# Changing a minibinder against a VRR-NUC domain-containing protein

The starting design was an 82-residue minibinder with three helices, the second lying across a largely aromatic surface of its target, a VRR-NUC domain-containing protein. All structures and effects here were computed, not measured.

Target sequence: MASEAKVQNDILLAVNQAGHRLWRSNAGKIKTNFGQWVKLFPKGFPDTVGYRKGDGKFIAIEVKNESGRLRSEQKQFRDFARTQPILYGVAHSVDEAFQIIEED

Starting binder: MTKEEFEEELQEIEDDLNDLFSELGLEYDDDEDFEDEEESFQKAVNIFQGAYHVSQIDDPEKREKALKIGSRVIDLPAAAAQ

Binder Phe41, Val45, Phe48 and Tyr52 lined helix 2, covering the target from Trp23 across Phe58 to Phe80. Helix 3 reached target Phe80 and Pro85, while the loop after helix 1 made backbone hydrogen bonds with target Lys29 and Lys31.

## 1. Asp29Tyr and Phe41Ile

Asp29Tyr with Phe41Ile was predicted to be detrimental to binding relative to the starting design. Binder Asp29, in the loop, had touched target Trp37, and binder Phe41 had nestled among target Trp23, Gly50, Tyr51 and Phe58. Isoleucine may fill that aromatic pocket poorly, but the candidate could not be placed reliably.

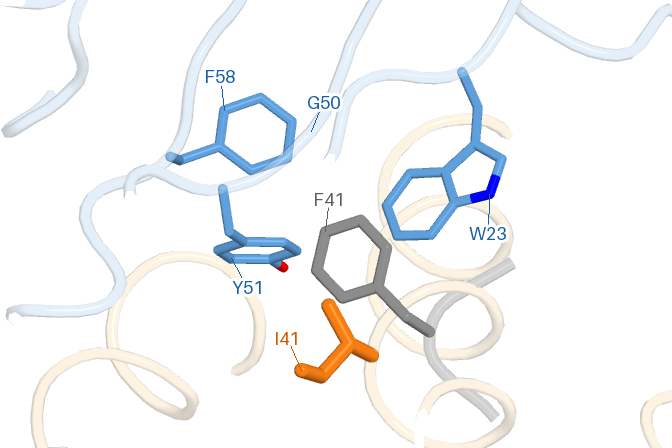
Phe41Ile beside target Trp23, Tyr51 and Phe58, with the old side chain gray, the new one orange and target residues blue. Throughout, dashed lines are the polar contacts of just the one model drawn; some don't hold up in repeat predictions, and the text doesn't count them.

## 2. His53Ile and Asp75Ser

The modelled interaction of the His53Ile and Asp75Ser variant gained strength, making it the running best. On helix 2, histidine had touched only target Leu40, whereas isoleucine also reached Pro42, plausibly a better match for that nonpolar patch. Binder position 75, on helix 3, only grazed target Pro85 either way. Elsewhere, binder Gln56 gained a hydrogen bond to the backbone of target Lys43.

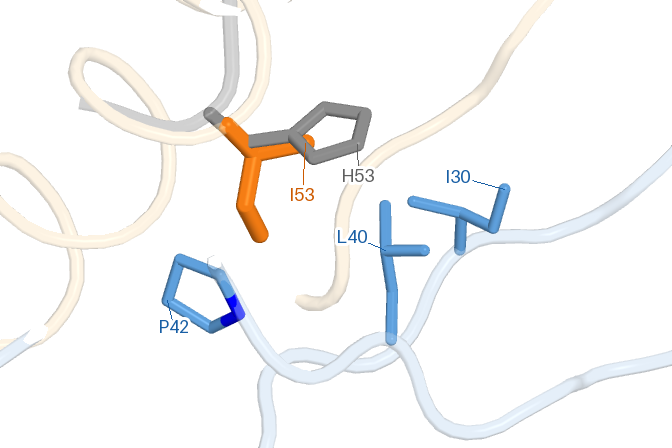
His53Ile with target Ile30, Leu40 and Pro42.

## 3. Tyr52Lys and Ser71Asp

Following Tyr52Lys and Ser71Asp, the complex showed greatly impaired predicted binding. Binder Tyr52 had rested against target Phe45, Phe77 and Phe80 and hydrogen-bonded to the Phe77 backbone, while Ser71 on helix 3 had bonded to target Gln84. No dependable pose emerged, though a charge among those phenylalanines would probably be costly.

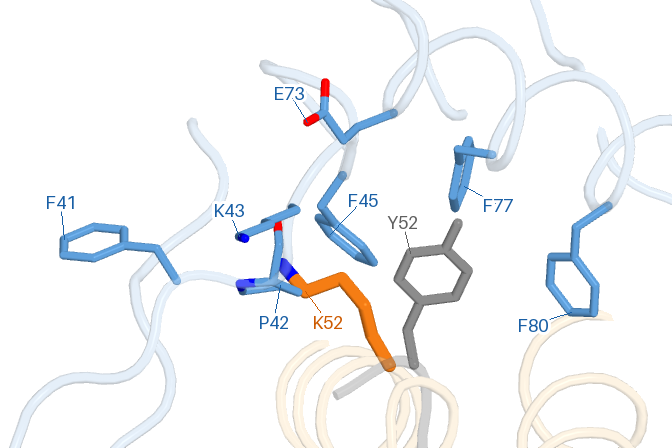
Tyr52Lys, laid onto the earlier pose, with target Phe45, Phe77 and Phe80.

## 4. Glu38Asp and Tyr52Glu

Glu38Asp with Tyr52Glu was expected to harm binding relative to the running best. Binder loop position 38 traded contact with target Arg21 for a hydrogen bond to target Tyr51. Binder Glu52 still touched target Phe45 and Phe77 but lost Phe80 and the backbone hydrogen bond, suggesting that a carboxylate substituted poorly for the ring.

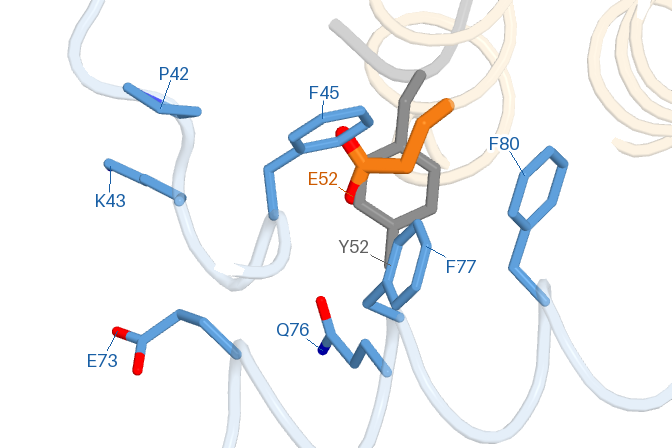
Tyr52Glu among target Phe45, Phe77 and Phe80.

## 5. Phe48Gly and Gln56Asn

The computed interaction of the Phe48Gly and Gln56Asn variant lost a great deal of strength. Binder Phe48 had sat among target Phe45, Phe58, Phe77 and Phe80, where glycine would presumably leave a cavity and loosen helix 2. The shorter asparagine might also miss the backbone of target Lys43, but the candidate's placement was uncertain.

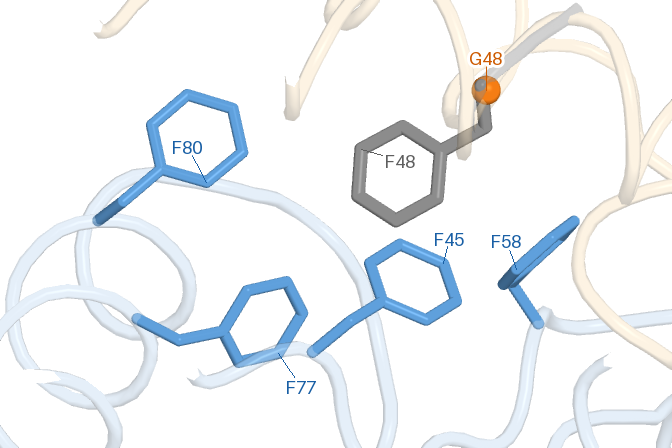
Phe48Gly, laid onto the earlier pose, with target Phe45, Phe58, Phe77 and Phe80.

## 6. Tyr52His and Gln56Val

After Tyr52His and Gln56Val, predicted binding was severely impaired. Histidine offers the target's phenylalanines a smaller, more polar ring, and valine's side chain cannot hydrogen-bond to target Lys43. Either could have mattered, and there was no trustworthy pose to consult.

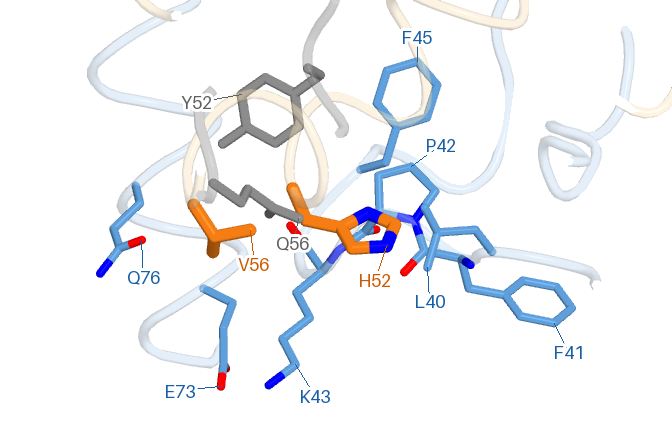
Tyr52His and Gln56Val, laid onto the earlier pose, with target Pro42, Lys43 and Phe45.

## 7. Leu26Gln and Tyr52Lys

Leu26Gln with Tyr52Lys was predicted to be highly detrimental. Binder Leu26, in the loop, had leaned on target Ile30, so both changes put polar groups where nonpolar surfaces had met. This candidate also lacked a convincing pose, and the design from candidate 2 remained the running best.

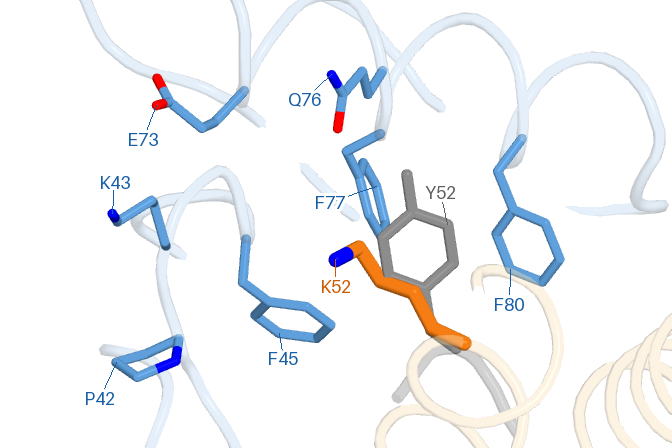
Tyr52Lys near target Phe45, Phe77 and Phe80.

## 8. Phe21Leu and Leu67Ile

The modelled interaction strengthened with Phe21Leu and Leu67Ile, and both were carried forward. The binder shifted: position 21 on helix 1 lost steady contact with target Ile30, and position 67 on helix 3 moved from target Phe80 to Thr83, adding a backbone hydrogen bond to target Gln84. Binder Ser55 now covered target Phe80, while the loop gave up several contacts. The benefit may have come from this overall reseating.

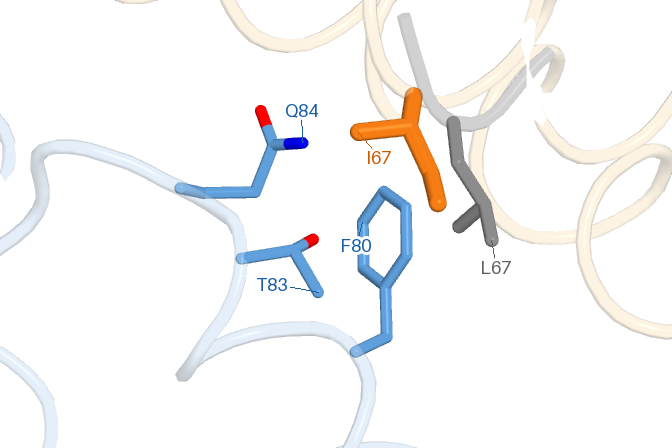
Leu67Ile with target Phe80, Thr83 and Gln84.

## 9. Glu38Val and Ile57Thr

Following Glu38Val and Ile57Thr, the complex showed improved predicted binding and became the running best. Neither loop position had held a stable target contact just beforehand. Binder Val38 now lay against target Trp37, whose indole plausibly suited a small nonpolar neighbor. Binder Thr57 still had no steady partner, though an indirect contribution remained possible.

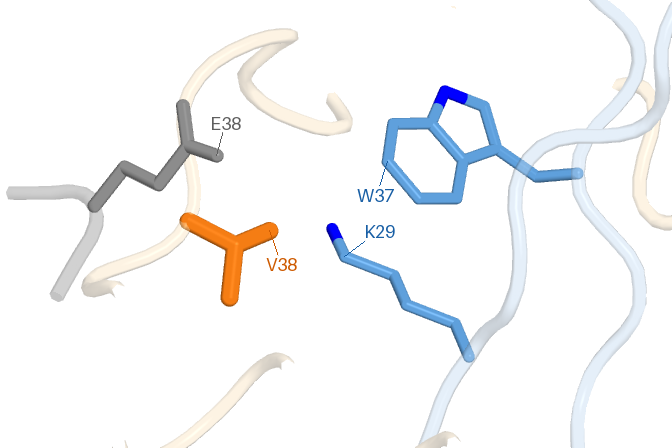
Glu38Val with target Lys29 and Trp37.

## 10. Phe41Val and Gly70Leu

Phe41Val with Gly70Leu was expected to be strongly detrimental. Binder Val41 kept target Trp23 and Tyr51 but lost Gly50 and Phe58, consistent with an underfilled pocket. On helix 3, Gly70 had only skimmed target Gln84, whereas leucine reached target Phe80. Either change could have driven the accompanying shift in pose.

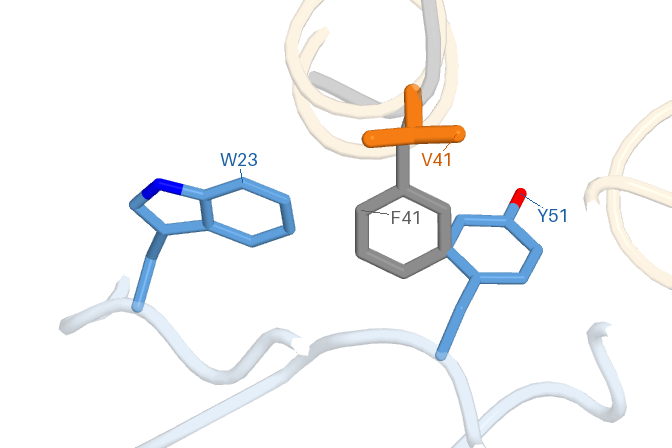
Phe41Val with target Trp23 and Tyr51, the old binder laid onto the new pose.

## 11. Asp36Phe and Ser71Leu

The computed interaction of the Asp36Phe and Ser71Leu variant weakened sharply. Binder Asp36, in the loop, had brushed target Trp37, but phenylalanine found no lasting partner. Binder Leu71 kept the backbone hydrogen bond to target Gln84 and added packing against Gln84 and Pro85. Elsewhere, binder Phe34 lost target Trp37 and binder Asn46 lost its bond to target Lys29, so a disturbed loop may have outweighed that packing.

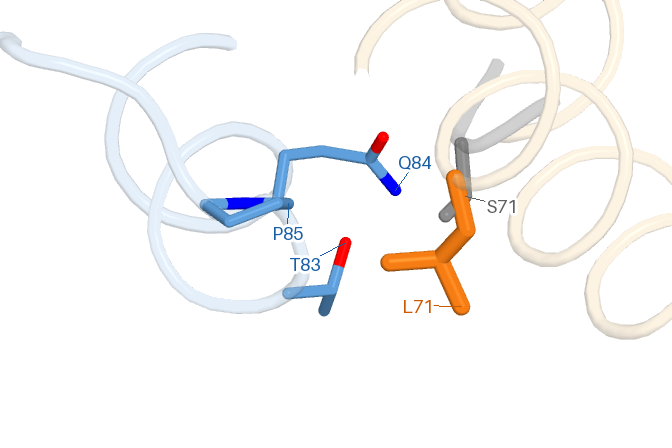
Ser71Leu with target Thr83, Gln84 and Pro85.

## 12. Phe48Tyr and Ile53Leu

After Phe48Tyr and Ile53Leu, modelled binding was impaired. Binder Tyr48 kept most of its neighbors but lost target Phe58, while binder Leu53 lost target Pro42 and scarcely reached Leu40. An added hydroxyl or different branching may be enough to spoil a close nonpolar fit.

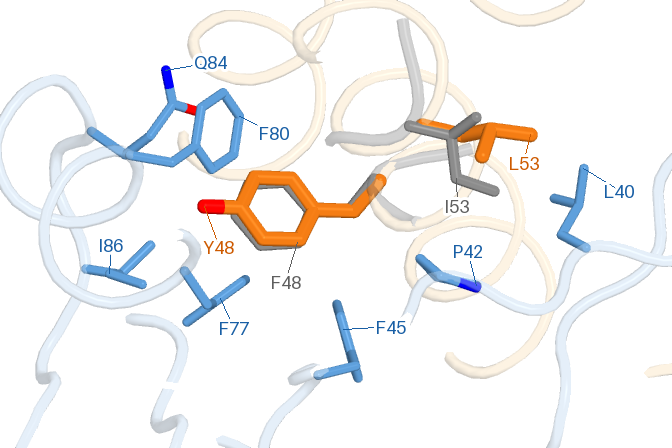
Phe48Tyr and Ile53Leu with target Leu40, Pro42, Phe45, Phe77 and Phe80.

## 13. Asp29Phe and Ala51Lys

Asp29Phe with Ala51Lys was predicted to be very harmful to binding. By now, binder Asp29 formed a salt bridge with target Lys39 and a backbone hydrogen bond with target Trp37. Phenylalanine lost both and merely rested on Trp37. On helix 2, Ala51 had hardly met target Phe80, whereas lysine lay against it and bonded to target Gln84. The pose shifted, perhaps because the loop had lost its charged anchor.

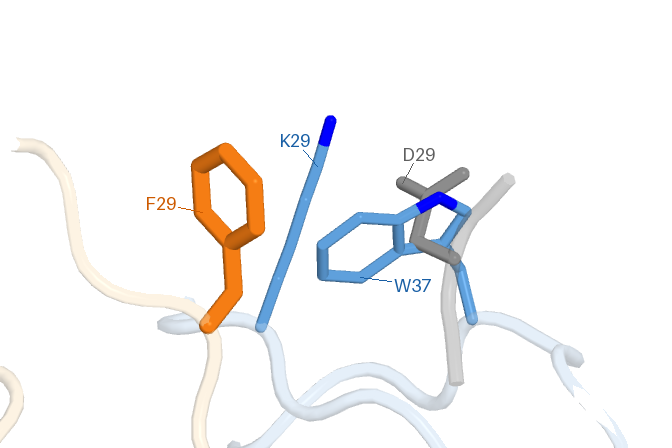
Asp29Phe with target Lys29 and Trp37, the old binder laid onto the new pose.

## 14. Leu21Tyr and Tyr52Glu

The predicted interaction lost much of its strength with Leu21Tyr and Tyr52Glu. In the running best, binder Leu21 again touched target Ile30, and binder Tyr52 bonded to the backbones of target Lys43, Glu73 and Phe77. Glutamate probably could not reproduce that network or the ring's packing, and tyrosine may have crowded target Ile30. No reliable pose was available to check either idea.

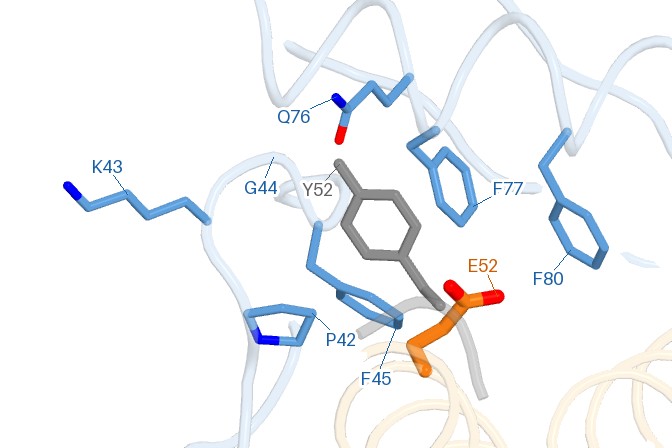
Tyr52Glu with target Pro42, Lys43, Phe77 and Phe80.

## 15. Ala44Leu and Ser71Tyr

Following Ala44Leu and Ser71Tyr, computed binding improved, and both were kept. On helix 2, Ala44 had lacked a steady contact, but the longer leucine reached target Phe58. Binder Tyr71 retained the backbone bond to target Gln84 and lay against Gln84 and Pro85. Leucine had made the same contacts in candidate 11, so that packing alone did not guarantee a gain.

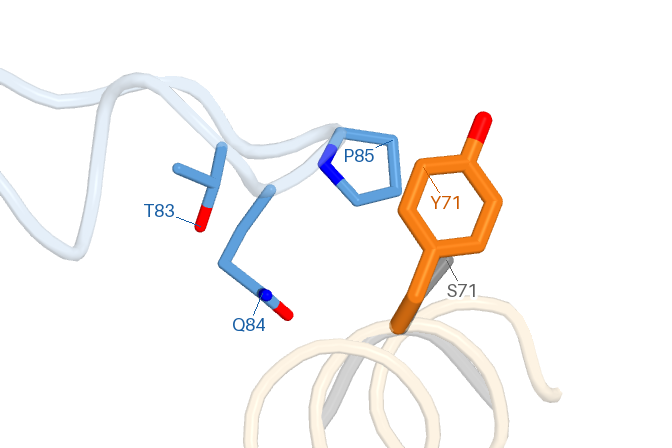
Ser71Tyr with target Thr83, Gln84 and Pro85.

## 16. Glu27Ile and Tyr71Ser

Glu27Ile with Tyr71Ser was expected to weaken binding relative to the running best. Binder Ser71 kept its backbone bond but gave up the packing against target Gln84 and Pro85. Binder position 27 stayed marginal, grazing target Val38 but no longer Lys39, while nearby binder Asp29 lost its backbone bond to target Trp37. Both the missing ring and a looser loop could have contributed.

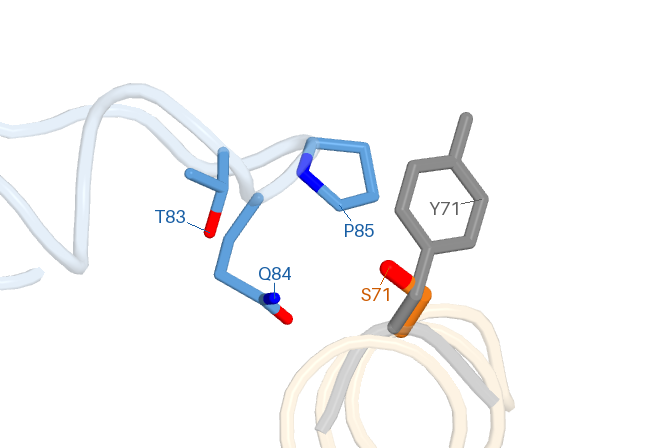
Tyr71Ser with target Thr83, Gln84 and Pro85.

## What this target wants from a binder

Candidate 15 was the overall best, with far better predicted binding than the start. It carried Phe21Leu, Glu38Val, Ala44Leu, His53Ile, Ile57Thr, Leu67Ile, Ser71Tyr and Asp75Ser. These arrived in pairs, so their individual contributions were not isolated.

Final binder: MTKEEFEEELQEIEDDLNDLLSELGLEYDDDEDFEDEVESFQKLVNIFQGAYIVSQTDDPEKREKAIKIGYRVISLPAAAAQ

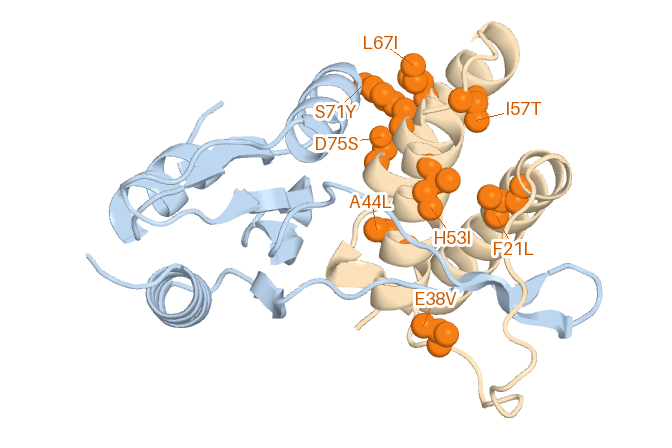
The final complex, target pale blue and binder pale orange, with side chains that differ from the start as orange spheres.

The predictions favored an aromatic core on binder helix 2: Phe41 and Phe48 in nonpolar pockets, and Tyr52 combining ring packing with hydrogen bonds to the target backbone. Around it, they favored aliphatic side chains at binder positions 38, 44, 53 and 67, tyrosine at 71 over target Gln84 and Pro85, and aspartate at 29 beside target Lys39. They disfavored candidates that made the three core aromatics smaller, charged or more polar, or that replaced the binder's loop aspartates at 29 or 36 with aromatic rings.